# Fitting a minibinder to a molybdopterin-binding domain protein

To hold a protein surface, a binder must cover nonpolar groups without stranding charged ones away from water, all while keeping its own fold. Here the target is an oxidoreductase molybdopterin-binding domain-containing protein from Actinomycetes, and the binder has 63 residues. All structures and effects on binding are computed, not measured.

Target: MRHPATVRLHGHLDRPAELTVGQLRDLPSHRVEVTFDCRTEGEQRHGYEGPTLWDVLCAAGPRVDLAARKPRLKFLLAVTGSDGHRAVVSWAEIDPDFGGQRILLATSMDGAPLDESGPQLVVPADHCGARYVSGVTAVWLGPVPGPEPAGAEAVGAEAVGAEGVASGRVPTGPPAAEPAGAARR

Starting binder: QYTRRRFRRRRRRLLRRLRRLRRSGDANTPASAFLLNAFRNFLRQYGSEDEEEAEEAARALLD

The predicted pose of the binder on its target:
């Protein structure tokens, strides 16, 4: 007797969950047709349907300050399949403010539902199929590890003024690219 | 880009799905909370002028 596959959403999320493919299918669905190279079977052409990875991520409530752009850039998603295959998708790849790629967590392939095998990661921009993780069992959100600035940002810059040397010598302050705001760039 | 007709069709479909979710259980399960938030985000995405409507629709499903 078989039971539906589930996907665990976990990590830096306010609404972690374990979802069936049927529950993923309840999200707004997108359809893509893709072609990619498979080393063993040659060129593959498939139609996929399902939610975007971006919509799934946003529904899980990422603990990321969406009012600012730079804090988002240190985050990535690790997508793991039932056979242990794992692929990484950066936050920026799928965020509409950045790459906006329509990467799917597909619930059907070529019209066949994926309820028993689990959803398929679909990466339309990739030429090869190596990131097409099958039978996805987990999507994890977390930051890339790295050194954090030692508390120098807000207090040091305002209180001392000497911190202003960095802002006066290297123009790295405001975003070079104007946001899509009211001010014309 | 503004596509009012496309938004209304998707909204109706989503509201039918949310009603089905409410009938099958309560909104306090993790999966239900996830799906409700997904539908809130969808409704918000299609326009700031519809933001109050989106919050009202989402809240109505928790009753």
């Amino acid at each position: 007797m078989r039971h539906p596959a589930t996907v665990r959403l976990h990590g830096h999320l306010d609404r972690p969950a374990e979802l069936t493919v049927g529950q993923l299918r309840d999200l707004p669905s997108h359809r893509v047709e893709v072609t990619f190279d498979c080393r063993t079977e040659g060129e593959q052409r498939h139609g996929y349907e399902g939610p975007t990875l971006w919509d799934v991520l946003c529904a899980a409530g990422p603990r990321v300050d969406l009012a600012a752009r730079k804090p988002r850039l240190k985050f990535l998603l690790a997508v793991t399949g039932s056979d242990g295959h794992r692929a990484v998708v950066s936050w920026a790849e799928i965020d509409p403010d950045f790459g906006g790629q329509r990467i799917l967590l597909a619930t059907s392939m070529d019209g066949a539902p994926l309820d028993e095998s689990g959803p398929q990661l679909v990466v339309p921009a990739d030429h090869c199929g190596a990131r097409y993780v099958s039978g996805v069992t987990a999507v994890w959100l977390g930051p890339v590890p790295g050194p954090e600035p030692a508390g120098a940002e807000a207090v040091g810059a305002e209180a001392v003024g000497a911190e202003g040397v960095a802002s006066g010598r290297v123009p790295t302050g405001p975003p070079a690219a104007e946001p899509a705001g009211a001010a014309r760039r | 880009q503004y596509t009012r007709r496309r938004f209304r069709r998707r909204r109706r479909r989503l509201l039918r799905r949310l009603r089905r979710l409410r009938r099958s259980g309560d909104a306090n399960t993790p999966a239900s909370a996830f799906l409700l938030n997904a539908f809130r985000n969808f409704l918000r995405q299609y326009g700031s002028e519809d933001e109050e409507e989106a919050e009202e629709a989402a809240r109505a499903l928790l009753d």

Each mutant is built from and compared with the baseline, the best design so far.

## The second helix

Problem: The starting binder has no reliable docking position, so its contacts are undefined. What happens when its Phe34 changes to Tyr and Leu35 to Pro?

Solution: The pair is predicted to weaken binding and is dropped. The binder remains unplaced, so contacts offer no explanation, though proline may disrupt the helix.

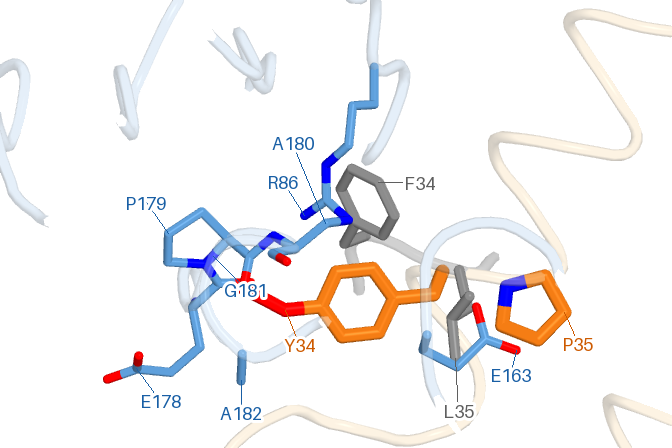
Phe34 to Tyr and Leu35 to Pro near target Arg86, Glu163 and Glu178, with old side chains gray, new ones orange and target residues blue. These views use one predicted model apiece and draw its polar contacts as dashes; only those that persist from model to model count as bonds in the text.

Problem: Still without defined contacts, the binder takes Asn37 to Ala and Gln45 to Lys. How does it fare?

Solution: This mutant is predicted to strengthen binding and becomes the baseline. It now docks, with Ala37 against target Arg15 and Ala59, and Lys45 forming a salt bridge with target Asp55. A snugger fit, charge pairing or both could be responsible.

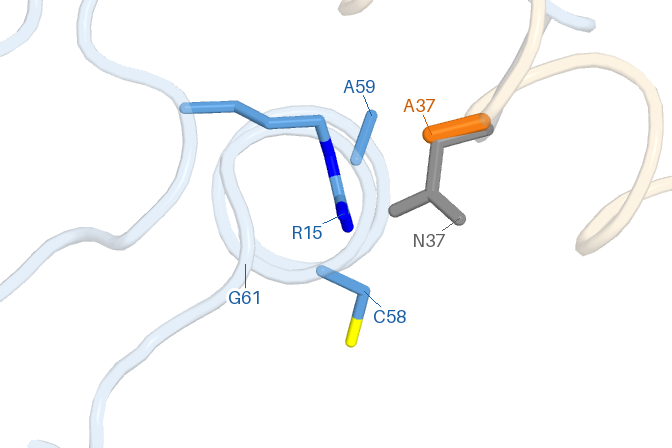
Asn37 to Ala beside target Arg15, Cys58 and Ala59.

## The first helix and its neighbours

Problem: Binder Leu14 rests on target Asp26, and Lys45 pairs with target Asp55. What follows from Leu14 to Ala with Lys45 to Pro?

Solution: The changes are predicted to weaken binding, so the baseline stays. Docking becomes uncertain. Alanine offers less surface and proline may distort the second helix, but their effects cannot be separated.

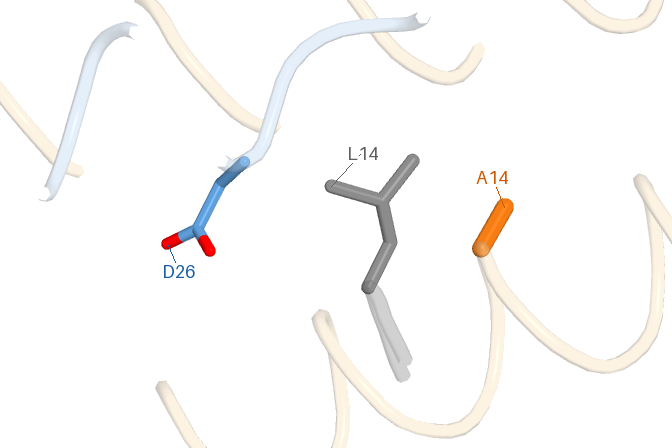
Leu14 to Ala near target Asp26.

Problem: Binder Leu14 and Arg17 both lie against target Asp26, Arg17 also forming a salt bridge. What do Leu14 to Val and Arg17 to Met do?

Solution: Predicted binding is about the same, and neither is kept. Val14 makes no lasting contact, while Met17 still touches Asp26. Binder Arg17 and Arg13 both lose salt bridges, perhaps offset by new packing of Leu35 on target Gln23 and Phe39 on Asp26.

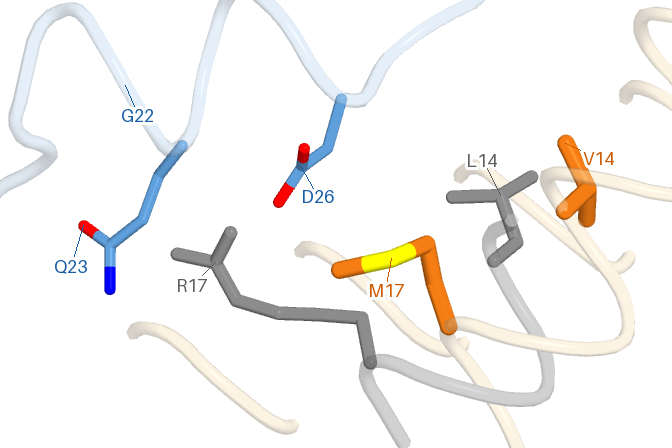
Leu14 to Val and Arg17 to Met near target Gln23 and Asp26.

Problem: Binder Arg10 hydrogen-bonds to the backbone of target Arg25 and touches Leu27, while binder Leu14 meets Asp26. What about Arg10 to Thr with Leu14 to Met?

Solution: Together they are predicted to strengthen binding, and both carry forward. Each new residue packs on target Pro28, whose nonpolar ring plausibly suits threonine's methyl group and methionine's flexible chain. Binder Arg13 also gains a hydrogen bond to the Asp26 backbone.

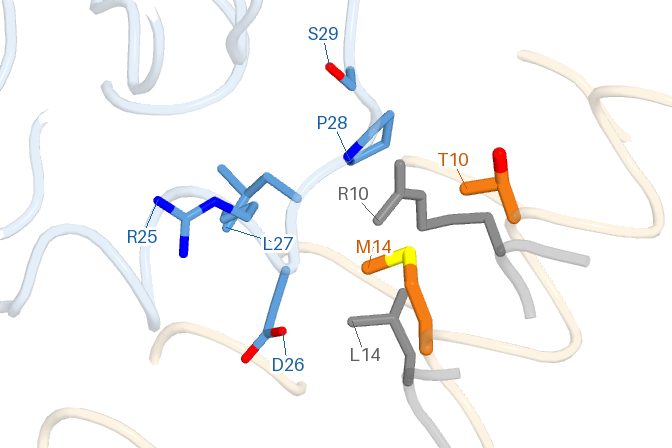
Arg10 to Thr and Leu14 to Met along target Arg25 to Ser29.

Problem: Binder Tyr2, in a loop, hydrogen-bonds to the backbone of target Ser29. Does Tyr2 to Leu matter?

Solution: The change is predicted to leave binding much as it is, and Tyr2 stays. Leucine finds no steady partner, suggesting that the hydrogen bond contributes little.

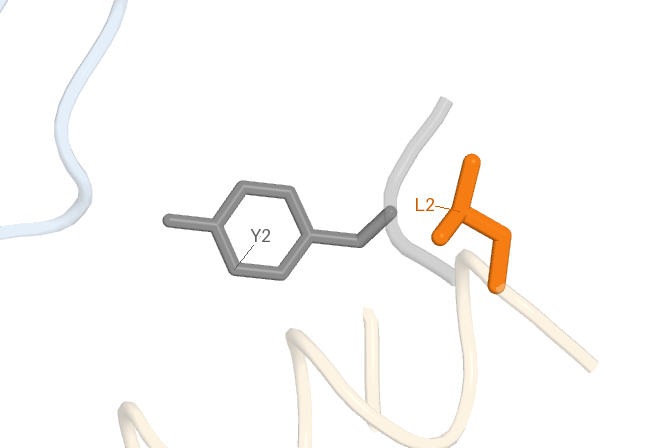
Tyr2 to Leu, with no target residue close enough to draw.

## The face of the second helix

Problem: Binder Ala38 sits against target Leu27, and Asn41 grazes target Cys58 and Ala59. How does Ala38 to Asn with Asn41 to Glu turn out?

Solution: This combination is predicted to weaken binding greatly and is discarded. No reliable docking remains. Asparagine may be too large or polar beside Leu27, and glutamate may be repelled by nearby target Asp55.

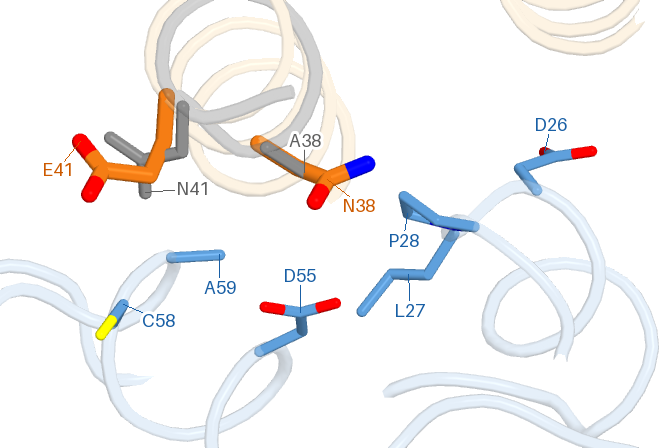
Ala38 to Asn and Asn41 to Glu near target Leu27, Asp55, Cys58 and Ala59.

Problem: Binder Ala31 lightly brushes target Leu19 and Gln23. What is the effect of Ala31 to Phe?

Solution: On its own, the change is predicted to strengthen binding, giving a new baseline. The ring covers target Leu19, Gln23 and Asp26, probably filling space that alanine leaves open. Binder Leu35 gains contact with Asp26, although Pro30 and Ala38 lose their packing on target Ala17 and Leu27.

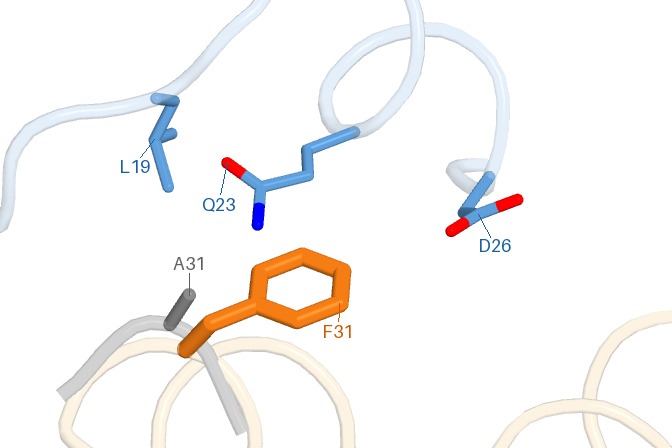
Ala31 to Phe beside target Leu19, Gln23 and Asp26.

Problem: Binder Arg17 pairs with target Asp26, and Phe31 spans target Leu19, Gln23 and Asp26. What comes of Arg17 to Tyr with Phe31 to Leu?

Solution: The mutant is predicted to weaken binding sharply and is set aside. Tyr17 hydrogen-bonds to and packs on Gln23, which is also Leu31's only partner. Binder Tyr2 and Arg13 gain contacts, while Leu35 leaves Asp26. Since the earlier Met17 mutant tolerates losing the salt bridge, reduced coverage at 31 is a likely cause, though tyrosine's bulk may contribute.

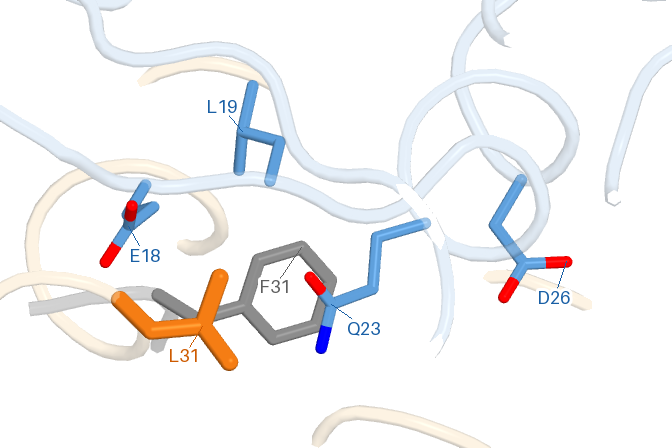
Phe31 to Leu near target Leu19, Gln23 and Asp26.

Problem: Binder Phe34 nestles among target Leu9, Leu19, Leu27, Val56, Ala59 and Ala60, while Asn41 skims Cys58 and Ala59. What if Phe34 changes to Ala and Asn41 to Phe?

Solution: These changes are predicted to weaken binding markedly, and neither is retained. The binder no longer settles in place. Alanine probably leaves the hydrophobic pocket unfilled, although Phe41 could also crowd the interface.

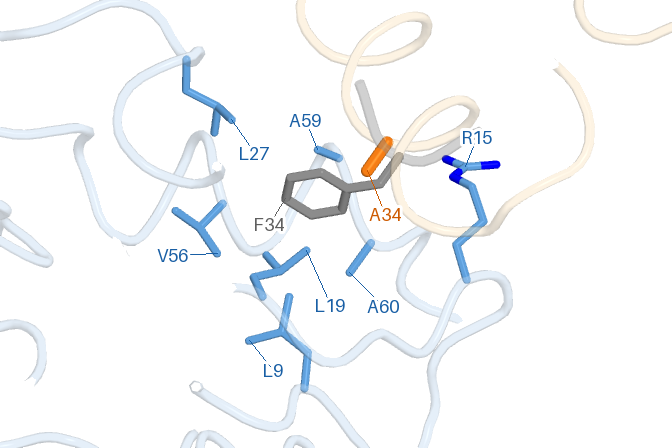
Phe34 to Ala among target Leu9, Leu19, Leu27, Val56, Ala59 and Ala60.

Problem: Binder Phe42 lies against target Pro28. What does Phe42 to Pro do?

Solution: It is predicted to weaken binding greatly, so Phe42 remains. Pro42 has no steady contact, binder Arg13 loses its hydrogen bond to the target Leu27 backbone, and Leu35 leaves Asp26. Proline likely both removes packing and bends the helix.

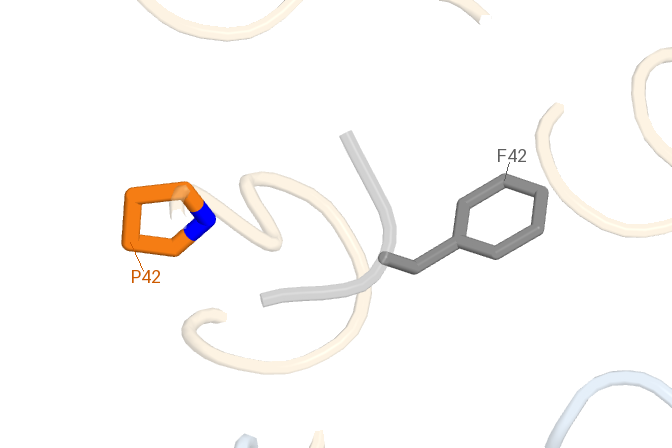
Phe42 to Pro, with no target residue within drawing range.

## Across both helices and the loop

Problem: Binder Arg13 hydrogen-bonds to the backbone of target Arg25, Asp26 and Leu27, and Lys45 pairs with target Asp55. What results from Arg13 to Gln with Lys45 to Ile?

Solution: Little changes in predicted binding, and the baseline stands. Gln13 disengages, and Ile45 only grazes target Trp54 and Asp55. Compensation may come from binder Tyr46 hydrogen-bonding to Asp55 and Tyr2 meeting target His30.

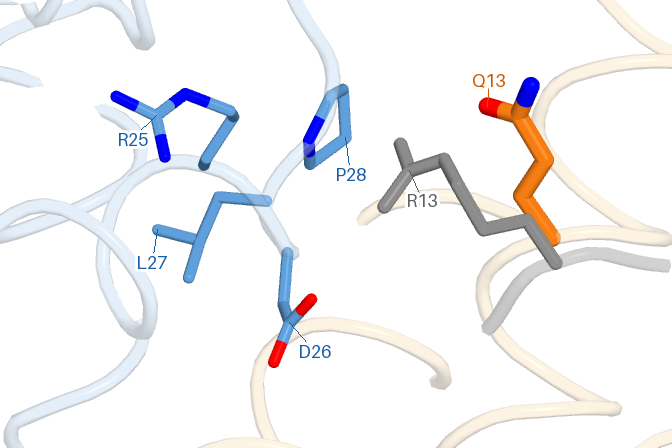
Arg13 to Gln beside target Arg25 to Pro28.

Problem: Binder Phe34 occupies the pocket around target Leu9, Leu19 and Leu27. How does Phe34 to Asp fare?

Solution: This single change is predicted to weaken binding severely and is dropped. Reliable docking disappears, probably because a short, charged side chain neither fills the pocket nor finds a partner there.

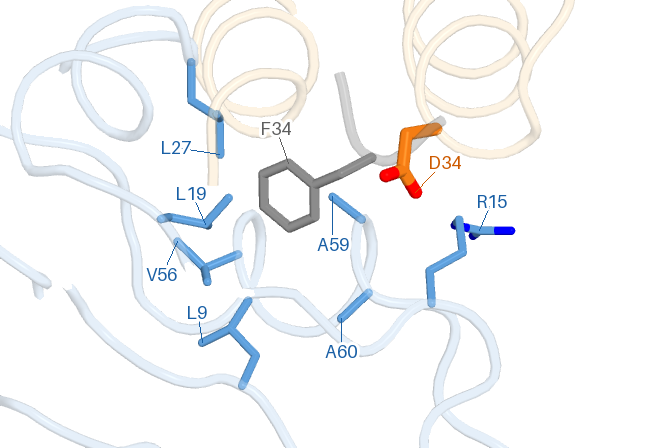
Phe34 to Asp among target Leu9, Leu19, Leu27, Val56, Ala59 and Ala60.

Problem: Binder Tyr2 bonds to the target Ser29 backbone, and Phe34 sits in the same pocket. What about Tyr2 to Phe with Phe34 to Ile?

Solution: The pair is predicted to strengthen binding and becomes the baseline. Phe2 packs on target His30, and Ile34 on target Ala17, Ala59 and Ala60. Binder Pro30 regains Ala17, and Ala33 replaces Ala37 against target Arg15. The smaller, still nonpolar isoleucine may let the helix reseat, but neither change is tested alone.

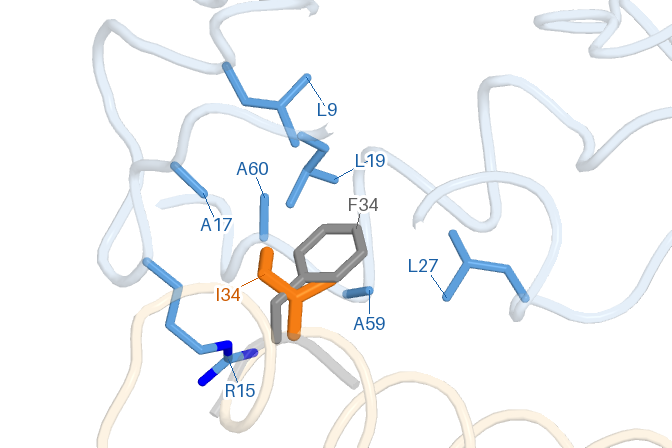
Phe34 to Ile near target Ala17, Leu19, Ala59 and Ala60.

Problem: Binder Arg6 hydrogen-bonds to the target Ser29 backbone, and Ala33 touches target Arg15. What follows from Arg6 to Glu with Ala33 to Arg?

Solution: Predicted binding hardly moves, and neither change is adopted. Glu6 has no lasting contact, while Arg33 still packs on Arg15. Both positions may be exposed enough for water to accommodate the new charges.

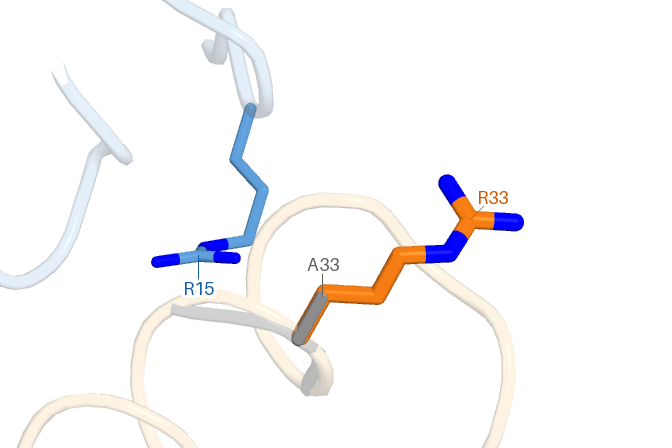
Ala33 to Arg beside target Arg15.

## What the target wants

The best design carries Phe2, Thr10, Met14, Phe31, Ile34, Ala37 and Lys45. It has a confidently modelled interface and is predicted to bind far better than the start.

Final binder: QFTRRRFRRTRRRMLRRLRRLRRSGDANTPFSAILLAAFRNFLRKYGSEDEEEAEEAARALLD

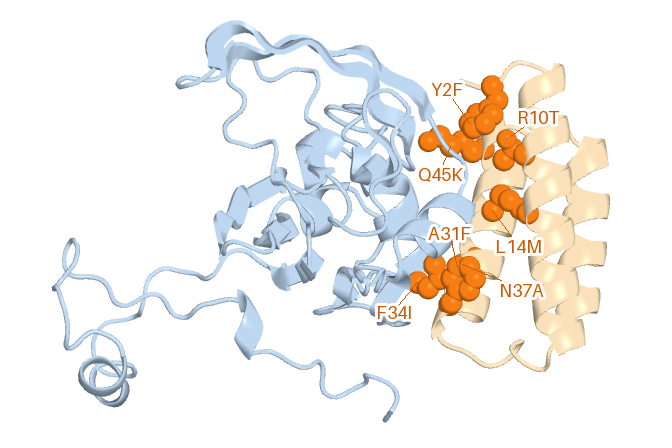
The final complex, with the target pale blue, the binder pale orange and side chains that differ from the start as orange spheres.

The predictions favor a largely nonpolar face on the binder's second helix: an aromatic ring at 31 over target Leu19, Gln23 and Asp26, a substantial hydrophobic residue at 34 by target Ala59 and Ala60, and Phe42 against target Pro28. Binder Thr10 and Met14 also cover Pro28, and Phe2 meets His30, though these come from paired changes, as does the small Ala37.

Binder Arg13, Arg17 and Lys45 supply polar contacts around target Asp26 and Asp55, but each appears replaceable when other contacts compensate. The predictions argue against aspartate at 34 and proline in the second helix and, less certainly, against alanine at 34, a smaller residue at 31, or Asn38 combined with Glu41.